Changes to a nanobody designed against a Mycoplasma IscU-like protein

The target was an IscU-like domain protein from Mycoplasma, with this sequence: MIYQDLIYKLAFLDKFSSLLEEKEDLNLVDFKSCQHYISFQCELNPLIEKIKLSCKGCILFRASSNAICLEIEGKSKEEALKITKKFLDMLDGKYERAEEISEKYLELFWKFQYSTTRKECLKSGAQEILNYLLSK

The starting nanobody, numbered sequentially along its chain, was: QVQLVESGGGLVQAGGTLKLSCAASGSISNIYPMAWYRQAPGKQRELVASIIKFGGIKYADSVKGRFTISKDNAENTLYLRMNSLKPEDTAVYYCKALEWIDGEDYYYWGQGTQVTVSS

Folding the sequences together gives this model.
């Protein structure tokens, strides 16, 4: 299915990969655990550039973290905060229709707002990115 | 539920060739990633090679150029062709698969096959 294939492609996207991820395929090593790890860094000059993302975890965790990075690259800090918060708000059910989510890579995860366990995987990556952006 | 069974291990002289097979109990056409790991005595299990649906193939630096991973969906088998074997390749080799179904990650491991490379 094209929708499932796109999520899979996002999970294994290497565009933002850090040097640490080149040592191991993190999904293939962590076969027992709900242990999710994420490190997000970027430069603001004054727009977001040189994103470095290191993550390990399930398919949805990896996919959503890369999806947010695709949407915020090249944006101002203020717009990136809005985009990242929109993703969290979507998963919390604060939107009535998927058409309210104009960001194509965010809308991709619309249906997971209805899954308590999978929604938490998606939110943890987004929350770390949000926290990083707020600290800048 | 997918069961994975490795075969093709054995004793081989340094410089030799082996081909490992990982036979699956069901269809693997939608099972990605699939990978080979190995564990030498007293060492941690390490990734040897992996194949993912759209991102291609990855090898550990220590085997790059000598090992080839391939996936045959028609035969429901993952292969590892190992050329120019060295004593440090001696290990139990394991097959691993990830099946992603509707947002859930399902992991499968084989039981392993012993490869011994004598000098």

Nothing was measured in the laboratory, and every structure and every effect described here was a computed prediction.

Round 1 introduced D102N and G103Y in CDR3, a pair favored by the calculation. Gly103 had only grazed the target, whereas Tyr103 packed against target Gln4, Leu60, Lys111 and Phe112 and hydrogen-bonded to Lys111. Asn102 lost the backbone hydrogen bond that Asp102 had made with target Arg118. The new aromatic ring probably explained the gain, although it was not tested alone. Both changes were kept.

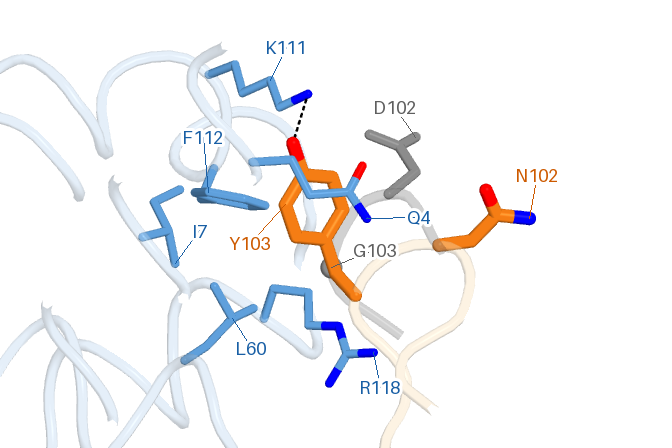
G103Y and D102N near target Leu60, Lys111, Phe112 and Arg118, with old side chains gray, new ones orange and target residues blue. The close-ups each come from a single predicted structure, whose polar contacts are dashed; the text follows the consensus of the predictions, so the two can differ.

Round 2 combined Y32R in CDR1 with Y103K and was strongly disfavored against the best design so far. No reliable binding pose emerged. Tyr32 had rested on target Tyr8, and Tyr103 on the patch around Leu60 and Phe112. Flexible, positively charged chains were presumably poor substitutes for these rings, particularly beside target Lys111.

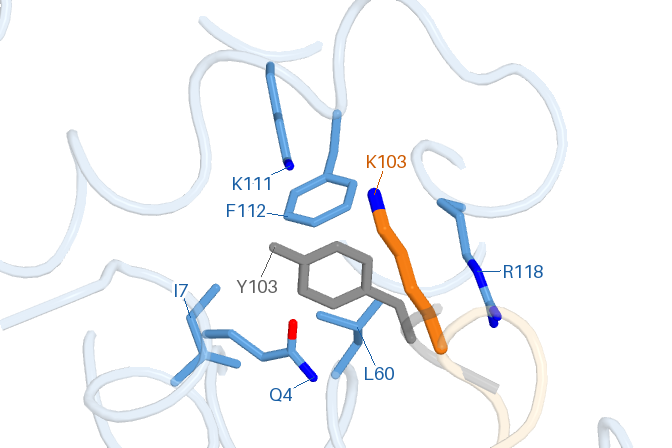
Y103K, laid onto the earlier pose, with target Leu60, Lys111 and Phe112.

In round 3, the calculation heavily disfavored I52D, E99D and E104D together. Ile52 in CDR2 had packed on target Phe12, and in CDR3 Glu104 had formed a salt bridge with target Arg118, while Glu99 had no lasting contact. The variant could not be placed on the target with confidence, so the cause remained open.

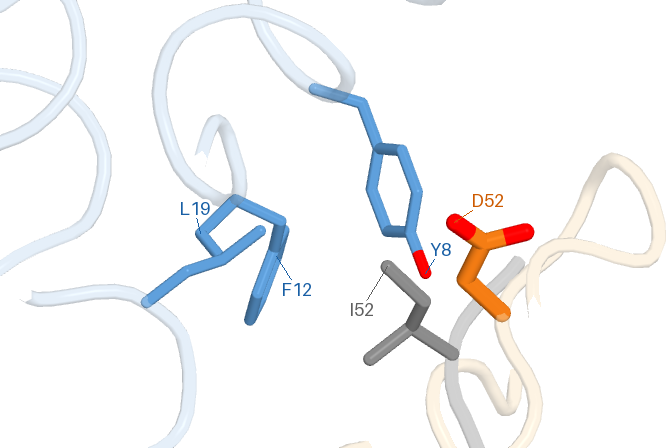
I52D with target Tyr8, Phe12 and Leu19.

Round 4 tried E99D, E104D and D105E, which were also strongly disfavored. Asp105 in CDR3 had lain against target Cys58 and Ile59 and hydrogen-bonded to the Ile59 backbone. Each change preserved the charge and altered the reach by just one carbon, yet the pose became uncertain and offered no contacts to explain why.

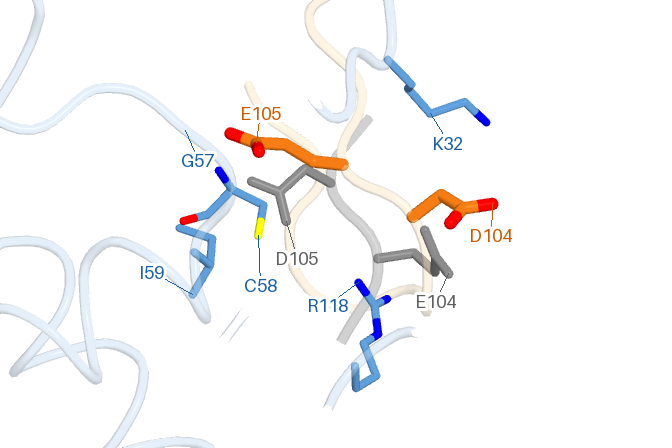
D105E and E104D, laid onto the earlier pose, with target Cys58, Ile59 and Arg118.

Round 5 paired I101P with D105E, and the calculation disfavored them by a wide margin. Ile101 had made no steady contact, but proline restricts the backbone and could have affected the neighboring CDR3 residues. Without a dependable pose, this could not be separated from the effect of lengthening residue 105.

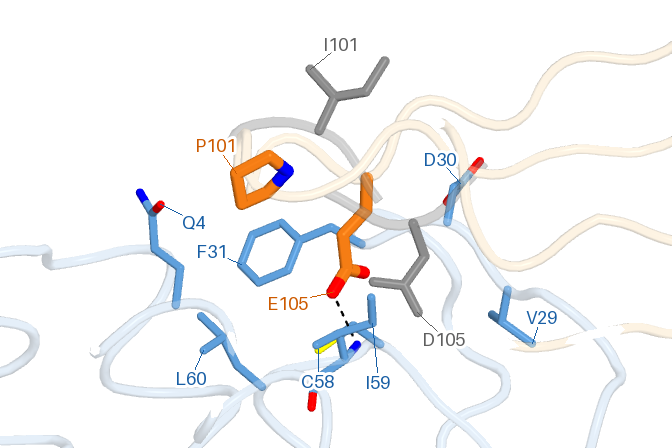
D105E and I101P with target Gln4, Cys58 and Ile59.

P33Q and E99D, in round 6, were disfavored. Pro33 in CDR1 had packed on target Phe12, whereas Gln33 hydrogen-bonded to target Tyr8, and residue 99 still had no stable contact. The nanobody shifted, giving its Tyr32 hydrogen bonds to target Gln4 and Asp5, but its Lys53 left target Tyr8 and its Leu98 left target Ile59. The gains apparently did not cover the losses in this combination.

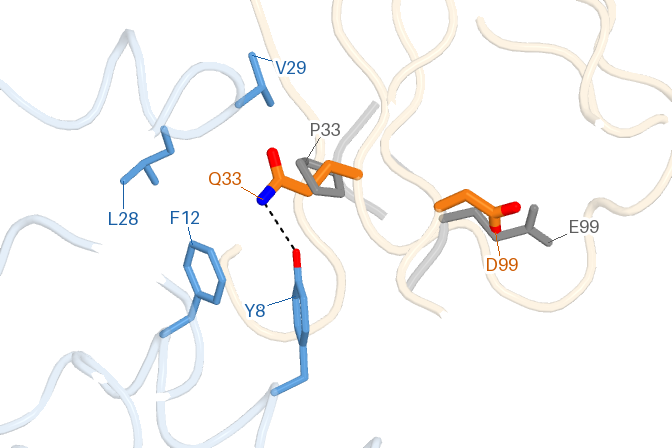
P33Q and E99D with target Tyr8 and Phe12, the old binder laid onto the new pose.

The calculation disfavored round 7, which made Y32F and L98M. Met98 in CDR3 packed on target Ile59 as leucine had, but the pose moved and Phe32 only brushed target Tyr8. Even these conservative changes seemed to unsettle the fit.

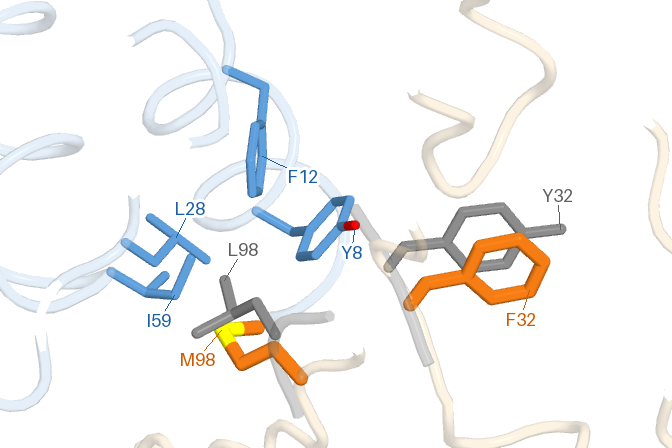
L98M and Y32F with target Tyr8, Phe12 and Ile59.

Round 8 brought P33M and I101P and was likewise disfavored. Met33 gave up the proline's packing on target Phe12 for a marginal contact with Tyr8, and Pro101 made no steady contact. In the shifted pose, nanobody Tyr32 gained hydrogen bonds, but Lys53 and Phe54 in CDR2 both came away from target Tyr8, which may have been the greater effect.

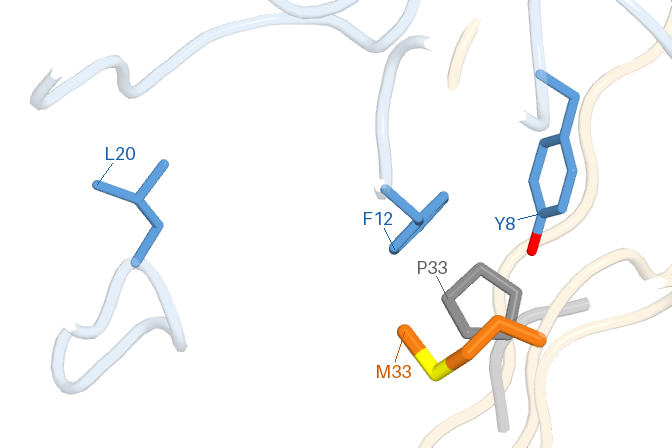
P33M with target Tyr8, Phe12 and Leu20.

F54D and L98V followed in round 9 and were strongly disfavored by the calculation. Phe54 had covered target Asp5, Tyr8 and Lys9, whereas Asp54 scarcely reached Lys9, and the shorter Val98 lost target Ile59. Reduced nonpolar packing at both sites was the likely cost, perhaps compounded by a negative charge near target Asp5.

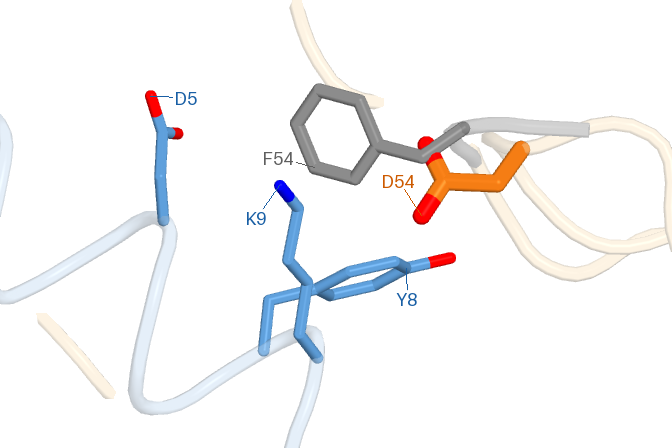
F54D with target Asp5, Tyr8 and Lys9.

Round 10 combined P33Q, I52D and D105E, and the calculation favored the set. Gln33 and Asp52 both hydrogen-bonded to target Tyr8, replacing the earlier packing on Phe12, while Glu105 retained the contacts with target Cys58 and Ile59. The pose shifted so that nanobody Tyr32 hydrogen-bonded to target Gln4 and Asp5, although Lys53 lost its hold on Tyr8. Each change had appeared in a disfavored variant, so their value seemed to depend on context, possibly on two polar groups meeting Tyr8 together. This became the best design so far.

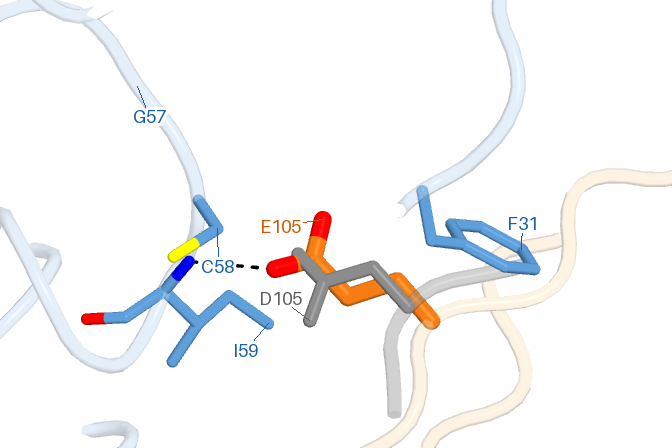
D105E with target Phe31, Cys58 and Ile59.

In round 11, Y32N, F54I and Y103K were heavily disfavored relative to that design. No trustworthy pose was found. Three rings had been removed at once, two from around target Tyr8 and one from the Leu60 patch, which plausibly left too little packing to locate the nanobody.

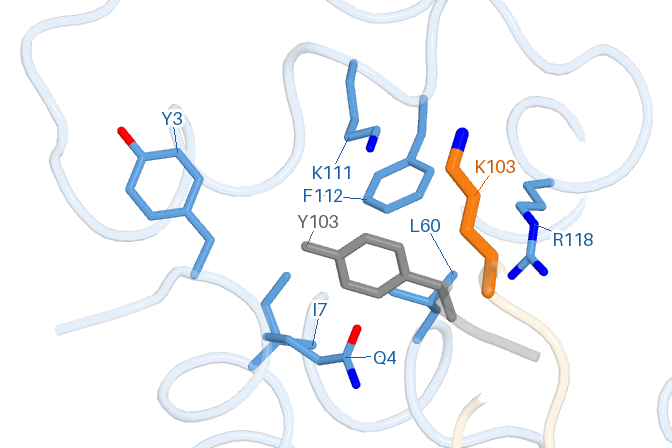
Y103K, laid onto the earlier pose, with target Ile7, Leu60, Lys111 and Phe112.

Round 12, with F54I and Y103P, was disfavored. Ile54 reached the same target residues as phenylalanine had. Pro103 kept a backbone hydrogen bond to target Arg118 but lost the tyrosine's packing on Gln4, Ile7, Leu60, Lys111 and Phe112. The contacts therefore pointed mainly to position 103.

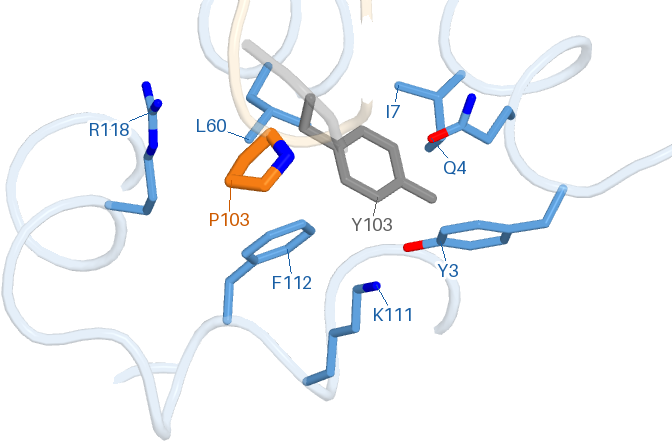
Y103P with target Leu60, Phe112 and Arg118.

The calculation strongly disfavored Y32F and L98H in round 13. Lacking a hydroxyl, Phe32 lost the hydrogen bonds to target Gln4 and Asp5 and packed on Tyr8 and Phe12 instead. His98 made only a glancing contact, much as leucine had in this pose. Nanobody Gln33 and Asp52 also lost their bonds to target Tyr8, suggesting that these polar interactions depended on one another.

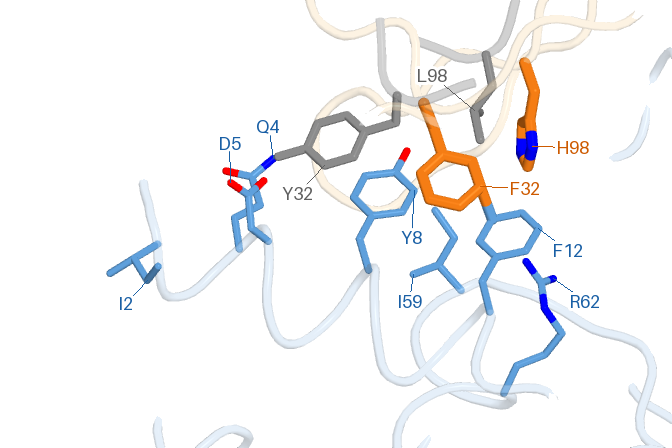
Y32F and L98H with target Gln4, Asp5, Tyr8 and Phe12.

Round 14 made Y32R, Y103S and Y107N, which were disfavored by a large margin. The prediction settled on no clear pose. Tyr107 in CDR3 had barely met target Phe31, so the loss of the two extensively packed tyrosines was the more probable cause.

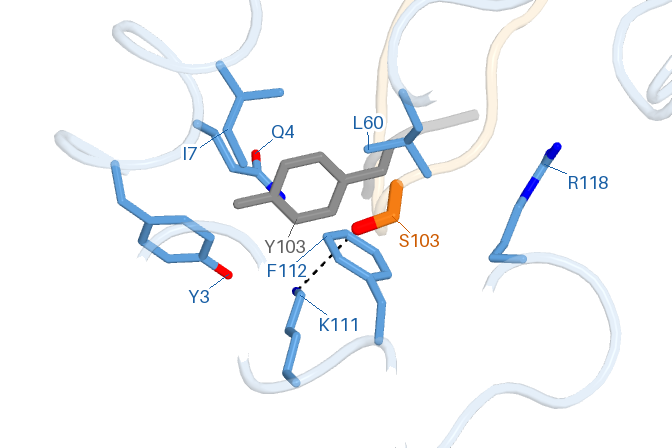
Y103S with target Ile7, Leu60, Lys111 and Phe112.

Y32I, Y103E and Y106V made up round 15 and were disfavored by the calculation. Glu103 formed a salt bridge with target Lys111 and still touched Phe112, but no longer packed on Ile7 or Leu60. Ile32 kept only the packing on target Tyr8, and Val106 in CDR3 lost the tyrosine's contact with target Phe31. A complementary charge evidently did not offset these combined losses.

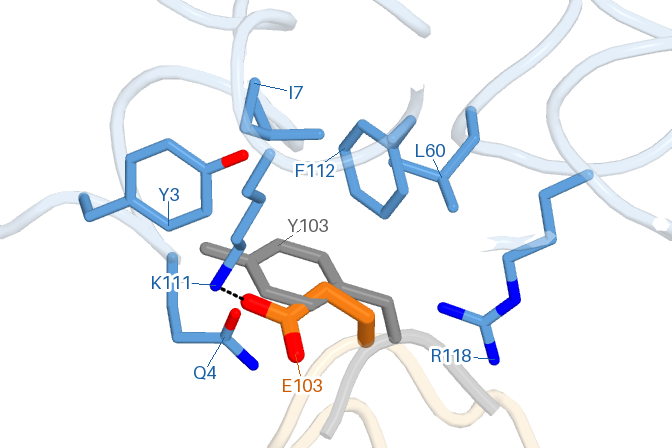
Y103E with target Tyr3, Lys111 and Phe112.

Round 16 tested Y32F, Y103R and Y106E, and the calculation strongly disfavored them. In a shifted pose, Phe32 lacked the tyrosine's hydrogen bonds, and Arg103 retained only a backbone bond to target Arg118. Glu106 exchanged packing on target Phe31 for a salt bridge with target Lys32. Again, a new ion pair appeared insufficient to replace the tyrosines.

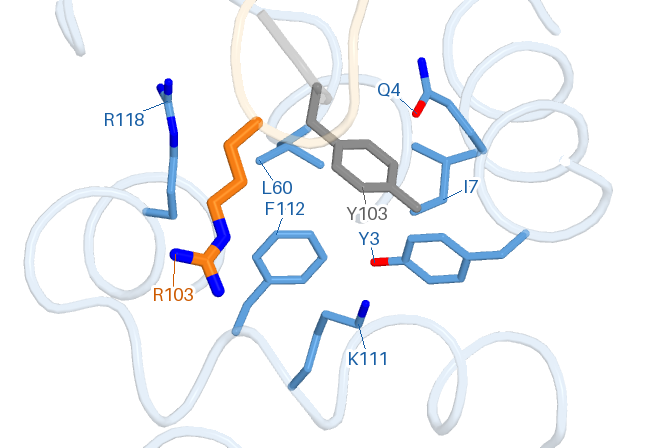
Y103R with target Leu60, Lys111 and Arg118.

In round 17, I101P and E104D were favored. Pro101 touched target Gln4 as lightly as isoleucine had, Asp104 preserved the salt bridge with target Arg118, and nanobody Tyr32 lost its hydrogen bond to Gln4. The contacts did not explain the gain, though a stiffer CDR3 was one possibility. Both changes, previously seen only in disfavored combinations, were carried forward.

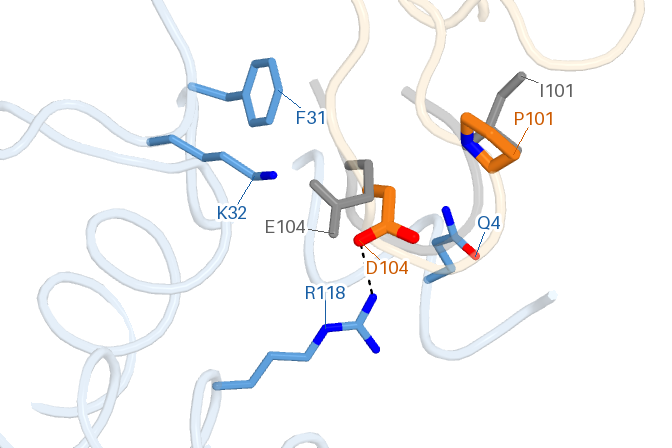
E104D and I101P with target Gln4 and Arg118.

Round 18 applied F54G and P101S and was heavily disfavored by the calculation. Gly54 lost the packing on target Asp5, Tyr8 and Lys9, and nanobody Trp100 came away from target Ile7. Ser101 grazed target Gln4 just as proline had. The missing ring was the likeliest cause, though looser loops may have contributed.

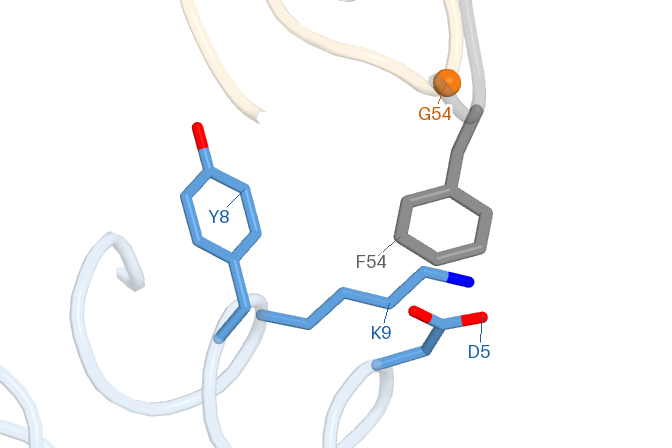
F54G with target Asp5, Tyr8 and Lys9.

The best design overall came from round 17 and carried P33Q, I52D, I101P, D102N, G103Y, E104D and D105E. It was strongly favored over the starting nanobody, and its interface was predicted with confidence. Its sequence was: QVQLVESGGGLVQAGGTLKLSCAASGSISNIYQMAWYRQAPGKQRELVASIDKFGGIKYADSVKGRFTISKDNAENTLYLRMNSLKPEDTAVYYCKALEWPNYDEYYYWGQGTQVTVSS

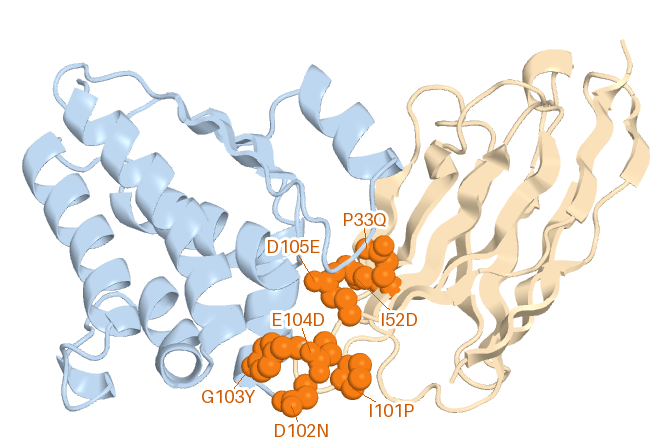
The final complex, with the target pale blue, the nanobody pale orange and side chains that differ from the start shown as orange spheres.

Taken together, the predictions favored aromatic packing along the target helix bearing Gln4, Asp5, Ile7, Tyr8 and Lys9. On the nanobody, this meant a tyrosine at 32, whose hydroxyl could bond to target Asp5, a large nonpolar residue at 54, best as phenylalanine, and a tyrosine at 103 spanning target Ile7, Leu60, Lys111 and Phe112. Trp100, never varied, lay between the helix and target Ile59, which Leu98 also touched.

Polar residues completed the modelled interface. Nanobody Gln33 and Asp52 met target Tyr8, Glu105 bonded to the backbone of target Ile59, and nanobody Lys53, Lys58 and Asp104 paired with target Asp5, Asp14 and Arg118, respectively. The predictions disfavored every variant that replaced Tyr32, Phe54, Leu98 or Tyr103, most consistently by a large margin when 32 or 103 became positively charged or 54 became small. Because changes were always made in groups, these preferences were inferences from combinations and not the effects of single residues.